Interface mutations in a minibinder against ribosome-binding factor A

Target, bacterial ribosome-binding factor A: MKPNRRIAQVNELLREEIGKILISETSDPVLMAMTVTEVRTSPDLSSAKVFIMCRQIGESEEIGTVENMDYAAEIVQKKIGSRIRLKKTPHLHFVVDQAEEQASRIEDLLNQVKDDLQDNERDSEC

Starting binder, 82 residues: HLSDEELLRRLRREMRDYGPEPMKHLSDYEEFLRSGSQDSAARRRLKGKILFLAEKVYFAERRRDPEYAQEVLDAAIELYNN

Computed backbone of the complex, before any changes:
């Protein structure tokens, strides 16, 4: 197997298995708010950057903090080793996916709340 | 686009193999609807969990079946906004 193809296959494997873990852990509100979008593994497979899109429900505290990313990475790190058949499990580092957040439905929801406020102003004297 | 009932059936199908936690979120929303409660904060919180599950389905399926993934996400956004 060529090196670049192996890394790409490992990236996709990790993305799928990390995604499954996050879906299975949805009673934890931190993990519920997180969705994996991409994984980039180092060439020697010793580490992997895991890109996470974060959402909030209402006015809850910020989810995409360093503390929450490290918390989620620790939980997933403990669970991922039994799910993959790699000689060595990469060390996972969770980071916020800035590109997906910019295109995210959060902006659409914020725009709708703004529109609701405008509609309320127009209906106010009734 | 999908009705709320069809969205929930599709999400149950997708979440079946991931264990009881995502299934509980679906059941909690259905129980809320059945209760007739007018608690708008609870309603939005429960709808937000449905939207998050749909987003997870969207990212899991968008490479394999992009039209399906988008249909699920769009229906969940409509549910959240109503």
């Amino acid at each position: 197997m060529k090196p670049n193809r192996r890394i790409a296959q490992v990236n996709e494997l990790l993305r799928e298995e990390i995604g499954k873990i996050l879906i299975s852990e949805t009673s934890d509100p931190v993990l519920m708010a997180m969705t994996v979008t991409e994984v980039r593994t180092s060439p020697d497979l010793s580490s992997a950057k895991v890109f996470i899109m974060c959402r909030q429900i209402g006015e809850s505290e910020e989810i995409g903090t360093v503390e929450n990313m490290d918390y989620a990475a620790e939980i997933v790190q403990k669970k991922i080793g039994s799910r993959i058949r790699l000689k060595k499990t990469p060390h996972l580092h969770f980071v916020v996916d800035q590109a997906e957040e910019q295109a995210s439905r959060i902006e659409d929801l914020l725009n709708q709340v703004k529109d609701d406020l405008q509609d309320n102003e127009r209906d106010s004297e009734c | 686009h999908l009705s709320d009932e069809e969205l929930l059936r599709r999400l149950r199908r997708e979440m079946r193999d991931y264990g009881p936690e995502p299934m509980k979120h679906l059941s909690d929303y259905e129980e809320f609807l059945r209760s007739g409660s007018q608690d708008s904060a609870a309603r939005r919180r429960l709808k937000g969990k449905i939207l998050f599950l749909a987003e997870k389905v969207y990212f899991a399926e968008r490479r394999r079946d992009p039209e399906y993934a988008q249909e699920v996400l769009d229906a969940a956004i409509e549910l959240y906004n109503n």

The site combines nonpolar target residues (Ile23, Met32, Met53, Ile57, Leu109), charged ones (Glu12, Arg15, Arg55, Glu100) and a polar loop from Glu25 to Ser27. The starting binder meets this loop with helix 2, lays helix 3 across most of the site, and reaches the target's C-terminal region with helix 4. All structures and binding outcomes here are computational predictions, not assay results. Each round mutates the best design so far, called the incumbent.

1. Glutamate 21 to glutamine and arginine 63 to glutamine. Predicted engagement of the target wanes, and the starting design stays. Gln21 keeps the hydrogen bonds to the target loop without placing a like charge beside its Glu25. Gln63 likewise avoids repulsion from target Arg15, but loses the salt bridge to target Glu12. That loss may outweigh the relief, although neither mutation is tested alone.

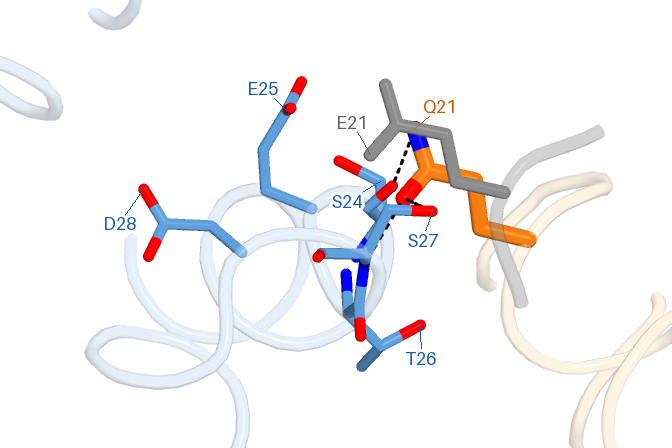
Glutamate 21 (gray) to glutamine (orange), with target residues Ser24 to Asp28 in blue. Throughout, dashed lines are the polar contacts of just the one model drawn; the text goes by what most predictions agree on, which may be fewer bonds.

2. Glycine 48 to alanine. This likely favors complex formation and is carried forward. Gly48 only grazes target Ile57, while alanine also brushes target Leu110. Binder Lys49, Leu51 and Lys56 gain contacts, though binder Met15 leaves target Ile23. Alanine's greater helix propensity may steady helix 3.

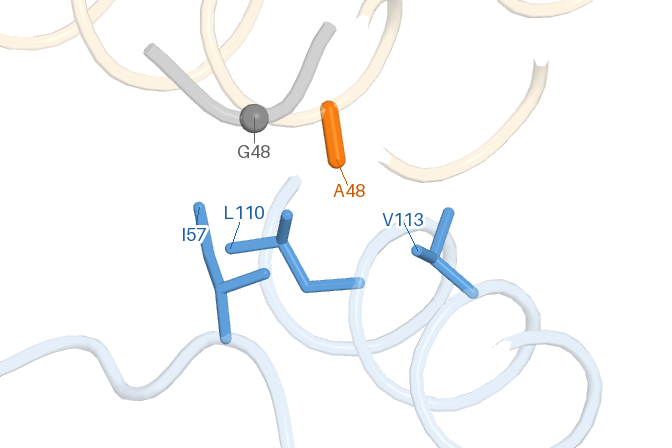
Glycine 48 to alanine, with target Ile57, Leu110 and Val113.

3. Glutamine 38 to arginine and alanine 60 to valine. The prediction is improved binding, and both are kept. Loop position 38 has no lasting target contact before or after. In helix 3, Ala60 rests against target Gly19, and valine extends to target Lys20. It plausibly fills space left by the glycine's lack of a side chain, but the gain belongs to the pair.

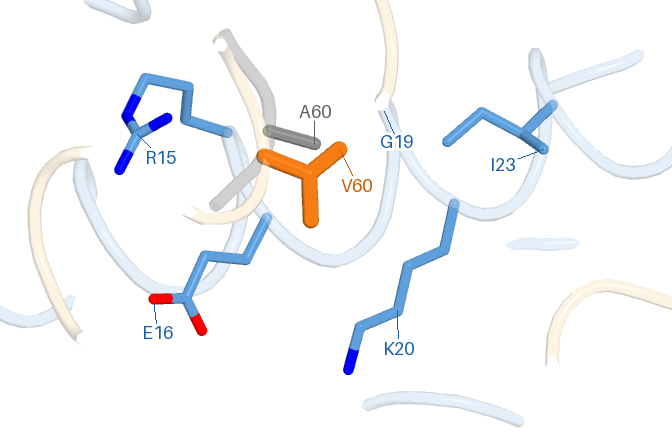
Alanine 60 to valine, with target Gly19, Lys20 and Ile23.

4. Leucine 73 to valine. In silico, affinity declines sharply relative to the incumbent, which stands. Leu73, in helix 4, lies against target Gln102, whereas the variant cannot be placed reliably. Valine is shorter and less suited to helices, so it may weaken both that contact and the binder's fold.

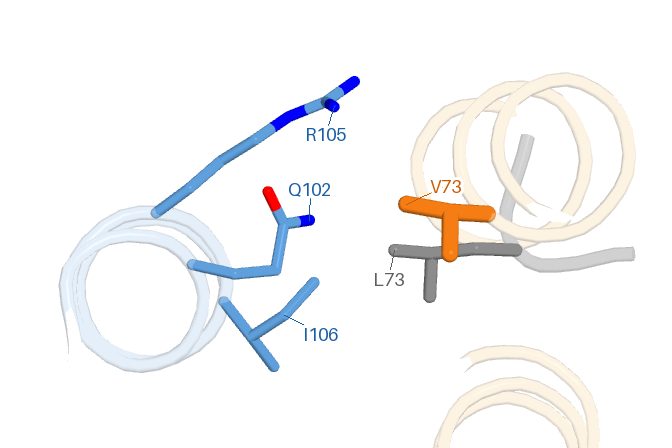
Leucine 73 to valine, overlaid on the earlier pose, with target Gln102, Arg105 and Ile106.

5. Proline 22 to glutamine. Modelled engagement falls steeply, and proline stays. Pro22, in helix 2, contacts target Ile23; with glutamine, no dependable binding arrangement emerges. The rigid ring may both supply nonpolar surface and position the neighboring binder residues that grip the target loop.

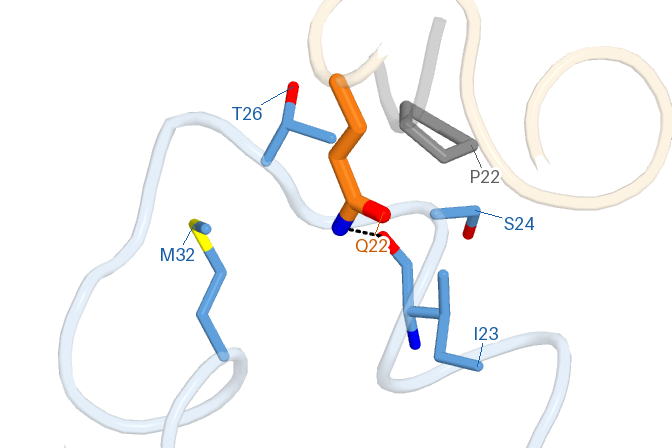
Proline 22 to glutamine, with target Ile23, Ser24, Thr26 and Met32.

6. Tyrosine 18 to leucine and alanine 42 to glutamate. The pair likely leaves complex formation unaffected and is not adopted. Loop residue Tyr18 touches target Ile23, and leucine adds target Lys20 and Ser24. Position 42 makes no persistent contact either way. Binder Met15 and Pro22 gain contacts while binder Lys49 loses one, with no evident net benefit.

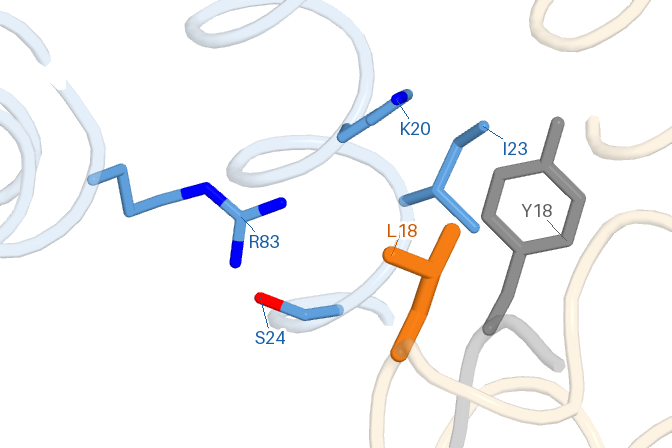
Tyrosine 18 to leucine, with target Lys20, Ile23 and Ser24.

7. Tyrosine 58 to glutamine. The computed result is poorer binding, so tyrosine remains. Its contact with target Gln102 disappears, and binder Lys49, Phe52 and Glu55 lose contacts with target Ile57, Gln56 and Met53, respectively. The aromatic ring may help seat helix 3 as a whole.

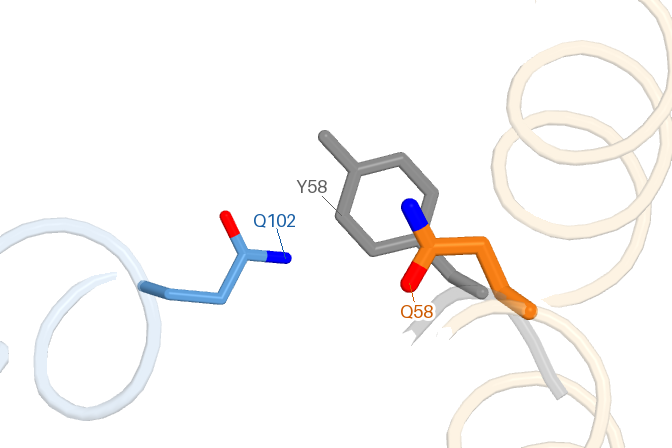
Tyrosine 58 to glutamine, with target Gln102.

8. Arginine 62 to leucine. Predicted affinity drops far below the incumbent's, and the mutation is discarded. Arg62, in helix 3, forms a salt bridge with target Glu100 and a hydrogen bond to the backbone of target Thr37. Leucine's side chain can make neither, which probably explains why the variant finds no convincing fit.

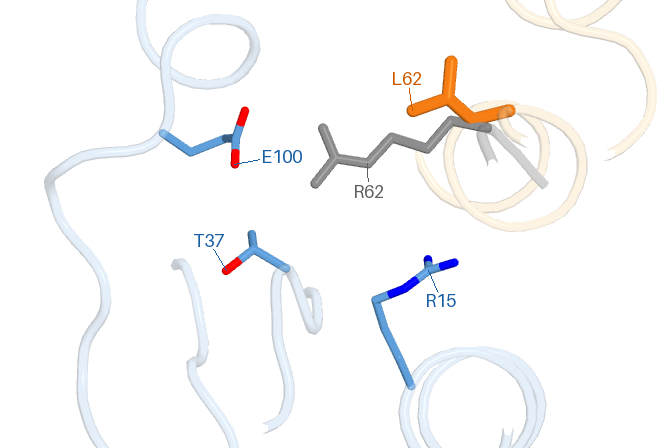
Arginine 62 to leucine, overlaid on the earlier pose, with target Arg15, Thr37 and Glu100.

9. Glutamate 21 to threonine and arginine 44 to lysine. Predicted engagement weakens greatly, and neither is kept. Glu21 hydrogen-bonds to target Thr26 and Ser27, while Arg44 only skims target Val113 and Asp116. The variant's placement is uncertain. Threonine may be too short for the bonds that glutamate and glutamine both make, but the lysine could also contribute.

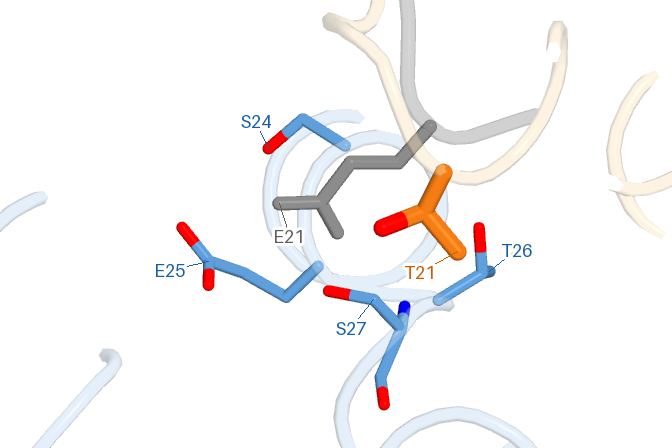
Glutamate 21 to threonine, overlaid on the earlier pose, with target residues Ser24 to Ser27.

10. Phenylalanine 52 to leucine. This likely favors complex formation and joins the incumbent. From the middle of helix 3, leucine retains target Arg55 and Ile57, gives up target Gln56 and Leu110, and gains target Met32. A smaller aliphatic side chain may fit this patch more comfortably than a flat ring.

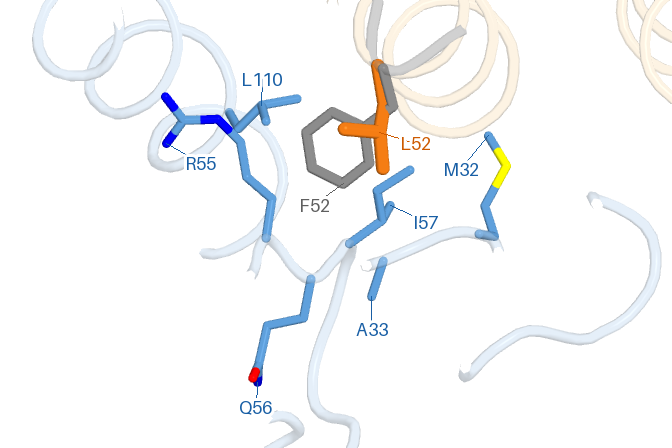
Phenylalanine 52 to leucine, with target Met32, Arg55, Ile57 and Leu110.

11. Isoleucine 77 to leucine. Predicted binding is essentially unaffected, and isoleucine stays. Ile77, in helix 4, sits against target Leu109, whereas leucine lightly touches target Arg105, Ile106 and Leu109. The looser, broader contact appears to be an even trade.

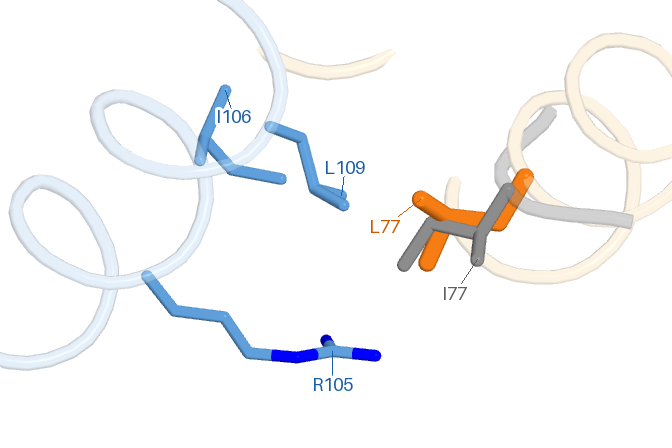
Isoleucine 77 to leucine, with target Arg105, Ile106 and Leu109.

12. Leucine 52 to tyrosine. In silico, affinity falls far below that of the incumbent, which is retained. Leucine nestles among target Met32, Arg55 and Ile57, but tyrosine yields no trustworthy complex. Because phenylalanine is tolerated here, the ring alone is an unlikely cause; burying the added hydroxyl may be costly.

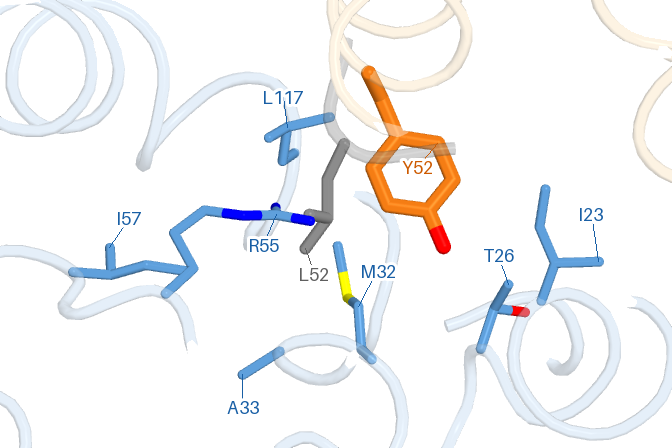
Leucine 52 to tyrosine, with target Met32, Ala33, Arg55 and Ile57.

13. Lysine 49 to tyrosine and valine 60 to tryptophan. Modelled engagement wanes severely, and both are dropped. Position 49 shifts from target Met32 to Ile57, and position 60 from target Gly19 and Lys20 to Glu16. Binder Glu21 also loses its hydrogen bonds to the target loop's backbone. Added bulk may displace the binder, though either mutation could be responsible.

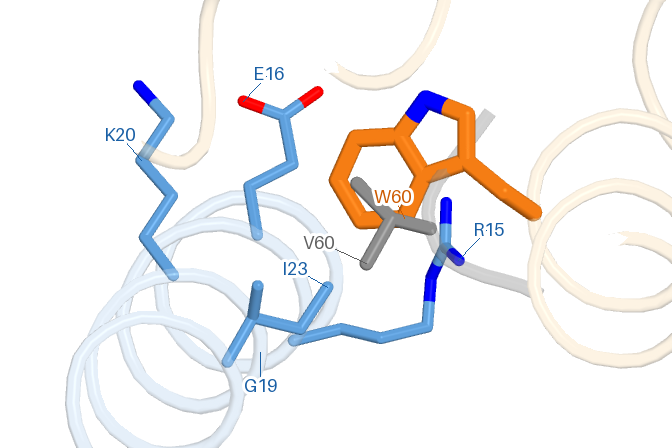
Valine 60 to tryptophan, with target Glu16, Gly19 and Lys20.

14. Leucine 51 to tyrosine. Complex formation is likely unaffected, so leucine remains. Both side chains contact target Ile106, and tyrosine also reaches target Leu110. Binder Met15, Tyr18 and Pro22 gain contacts too. This helix 3 position seems to have room for a ring without rewarding it.

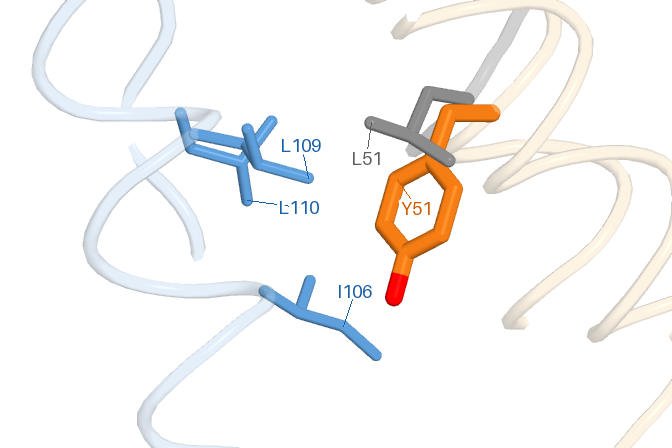
Leucine 51 to tyrosine, with target Ile106, Leu109 and Leu110.

15. Lysine 56 to isoleucine. The prediction is much poorer binding, and lysine is kept. Lys56 extends from helix 3 alongside target Ile23, Thr26, Met32 and Thr35, and hydrogen-bonds to the backbone of target Leu31, Met32 and Met34. Isoleucine lacks both the reach and the amino group, a probable reason that the variant has no well-defined binding mode.

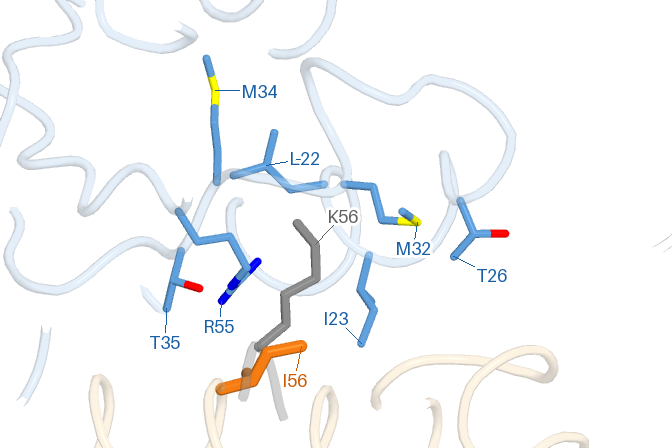
Lysine 56 to isoleucine, with target Ile23, Met32, Met34 and Thr35.

16. Leucine 53 to isoleucine. Computed affinity improves over the incumbent, and the mutation is adopted. Both isomers contact target Thr26 and Met32, so their partners do not explain the gain. Binder Arg45, Arg63 and Leu73 gain packing against target Leu117, Arg15 and Arg105, respectively, while binder Lys56 leaves target Thr26. This suggests a subtle reseating of the binder.

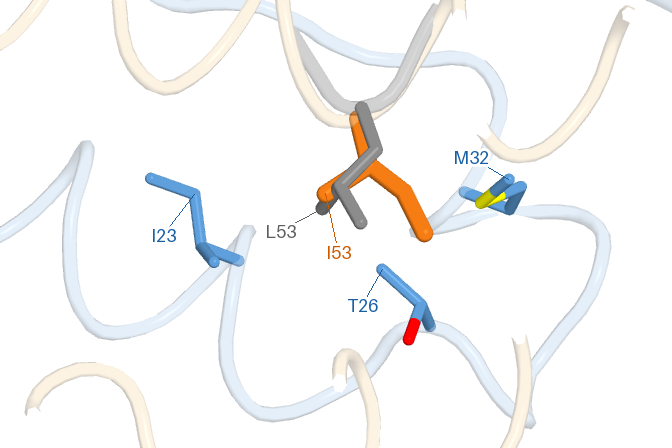
Leucine 53 to isoleucine, with target Ile23, Thr26 and Met32.

The best design overall comes from round 16 and carries Arg38, Ala48, Leu52, Ile53 and Val60. It is predicted to bind far better than the start, with a confidently modelled interface.

Final binder: HLSDEELLRRLRREMRDYGPEPMKHLSDYEEFLRSGSRDSAARRRLKAKILLIAEKVYFVERRRDPEYAQEVLDAAIELYNN

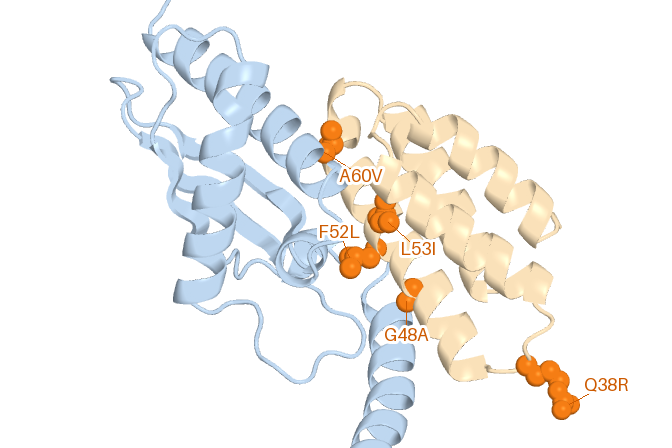
The final complex, with the target pale blue, the binder pale orange and side chains that differ from the start as orange spheres.

The predictions favor a binder whose helix 3 combines long polar anchors with compact nonpolar side chains. The anchors are Lys56, bonded to the target backbone around Met32, and Arg62, paired with target Glu100. The preferred nonpolar residues are alanine at 48, leucine at 52 and isoleucine at 53, covering target Met32 and Ile57. Valine at 60 is favored as well, though only tested alongside Arg38.

Around this core, the models favor retaining binder Pro22, Tyr58 and Leu73 and, on weaker evidence from paired mutations, Glu21 and Arg63. Binder positions 18, 51 and 77 accept the largely hydrophobic alternatives tried, without predicted gain. The changes to avoid are nonpolar replacements for the anchors, tyrosine at 52, and bulky aromatics at 49 and 60 together.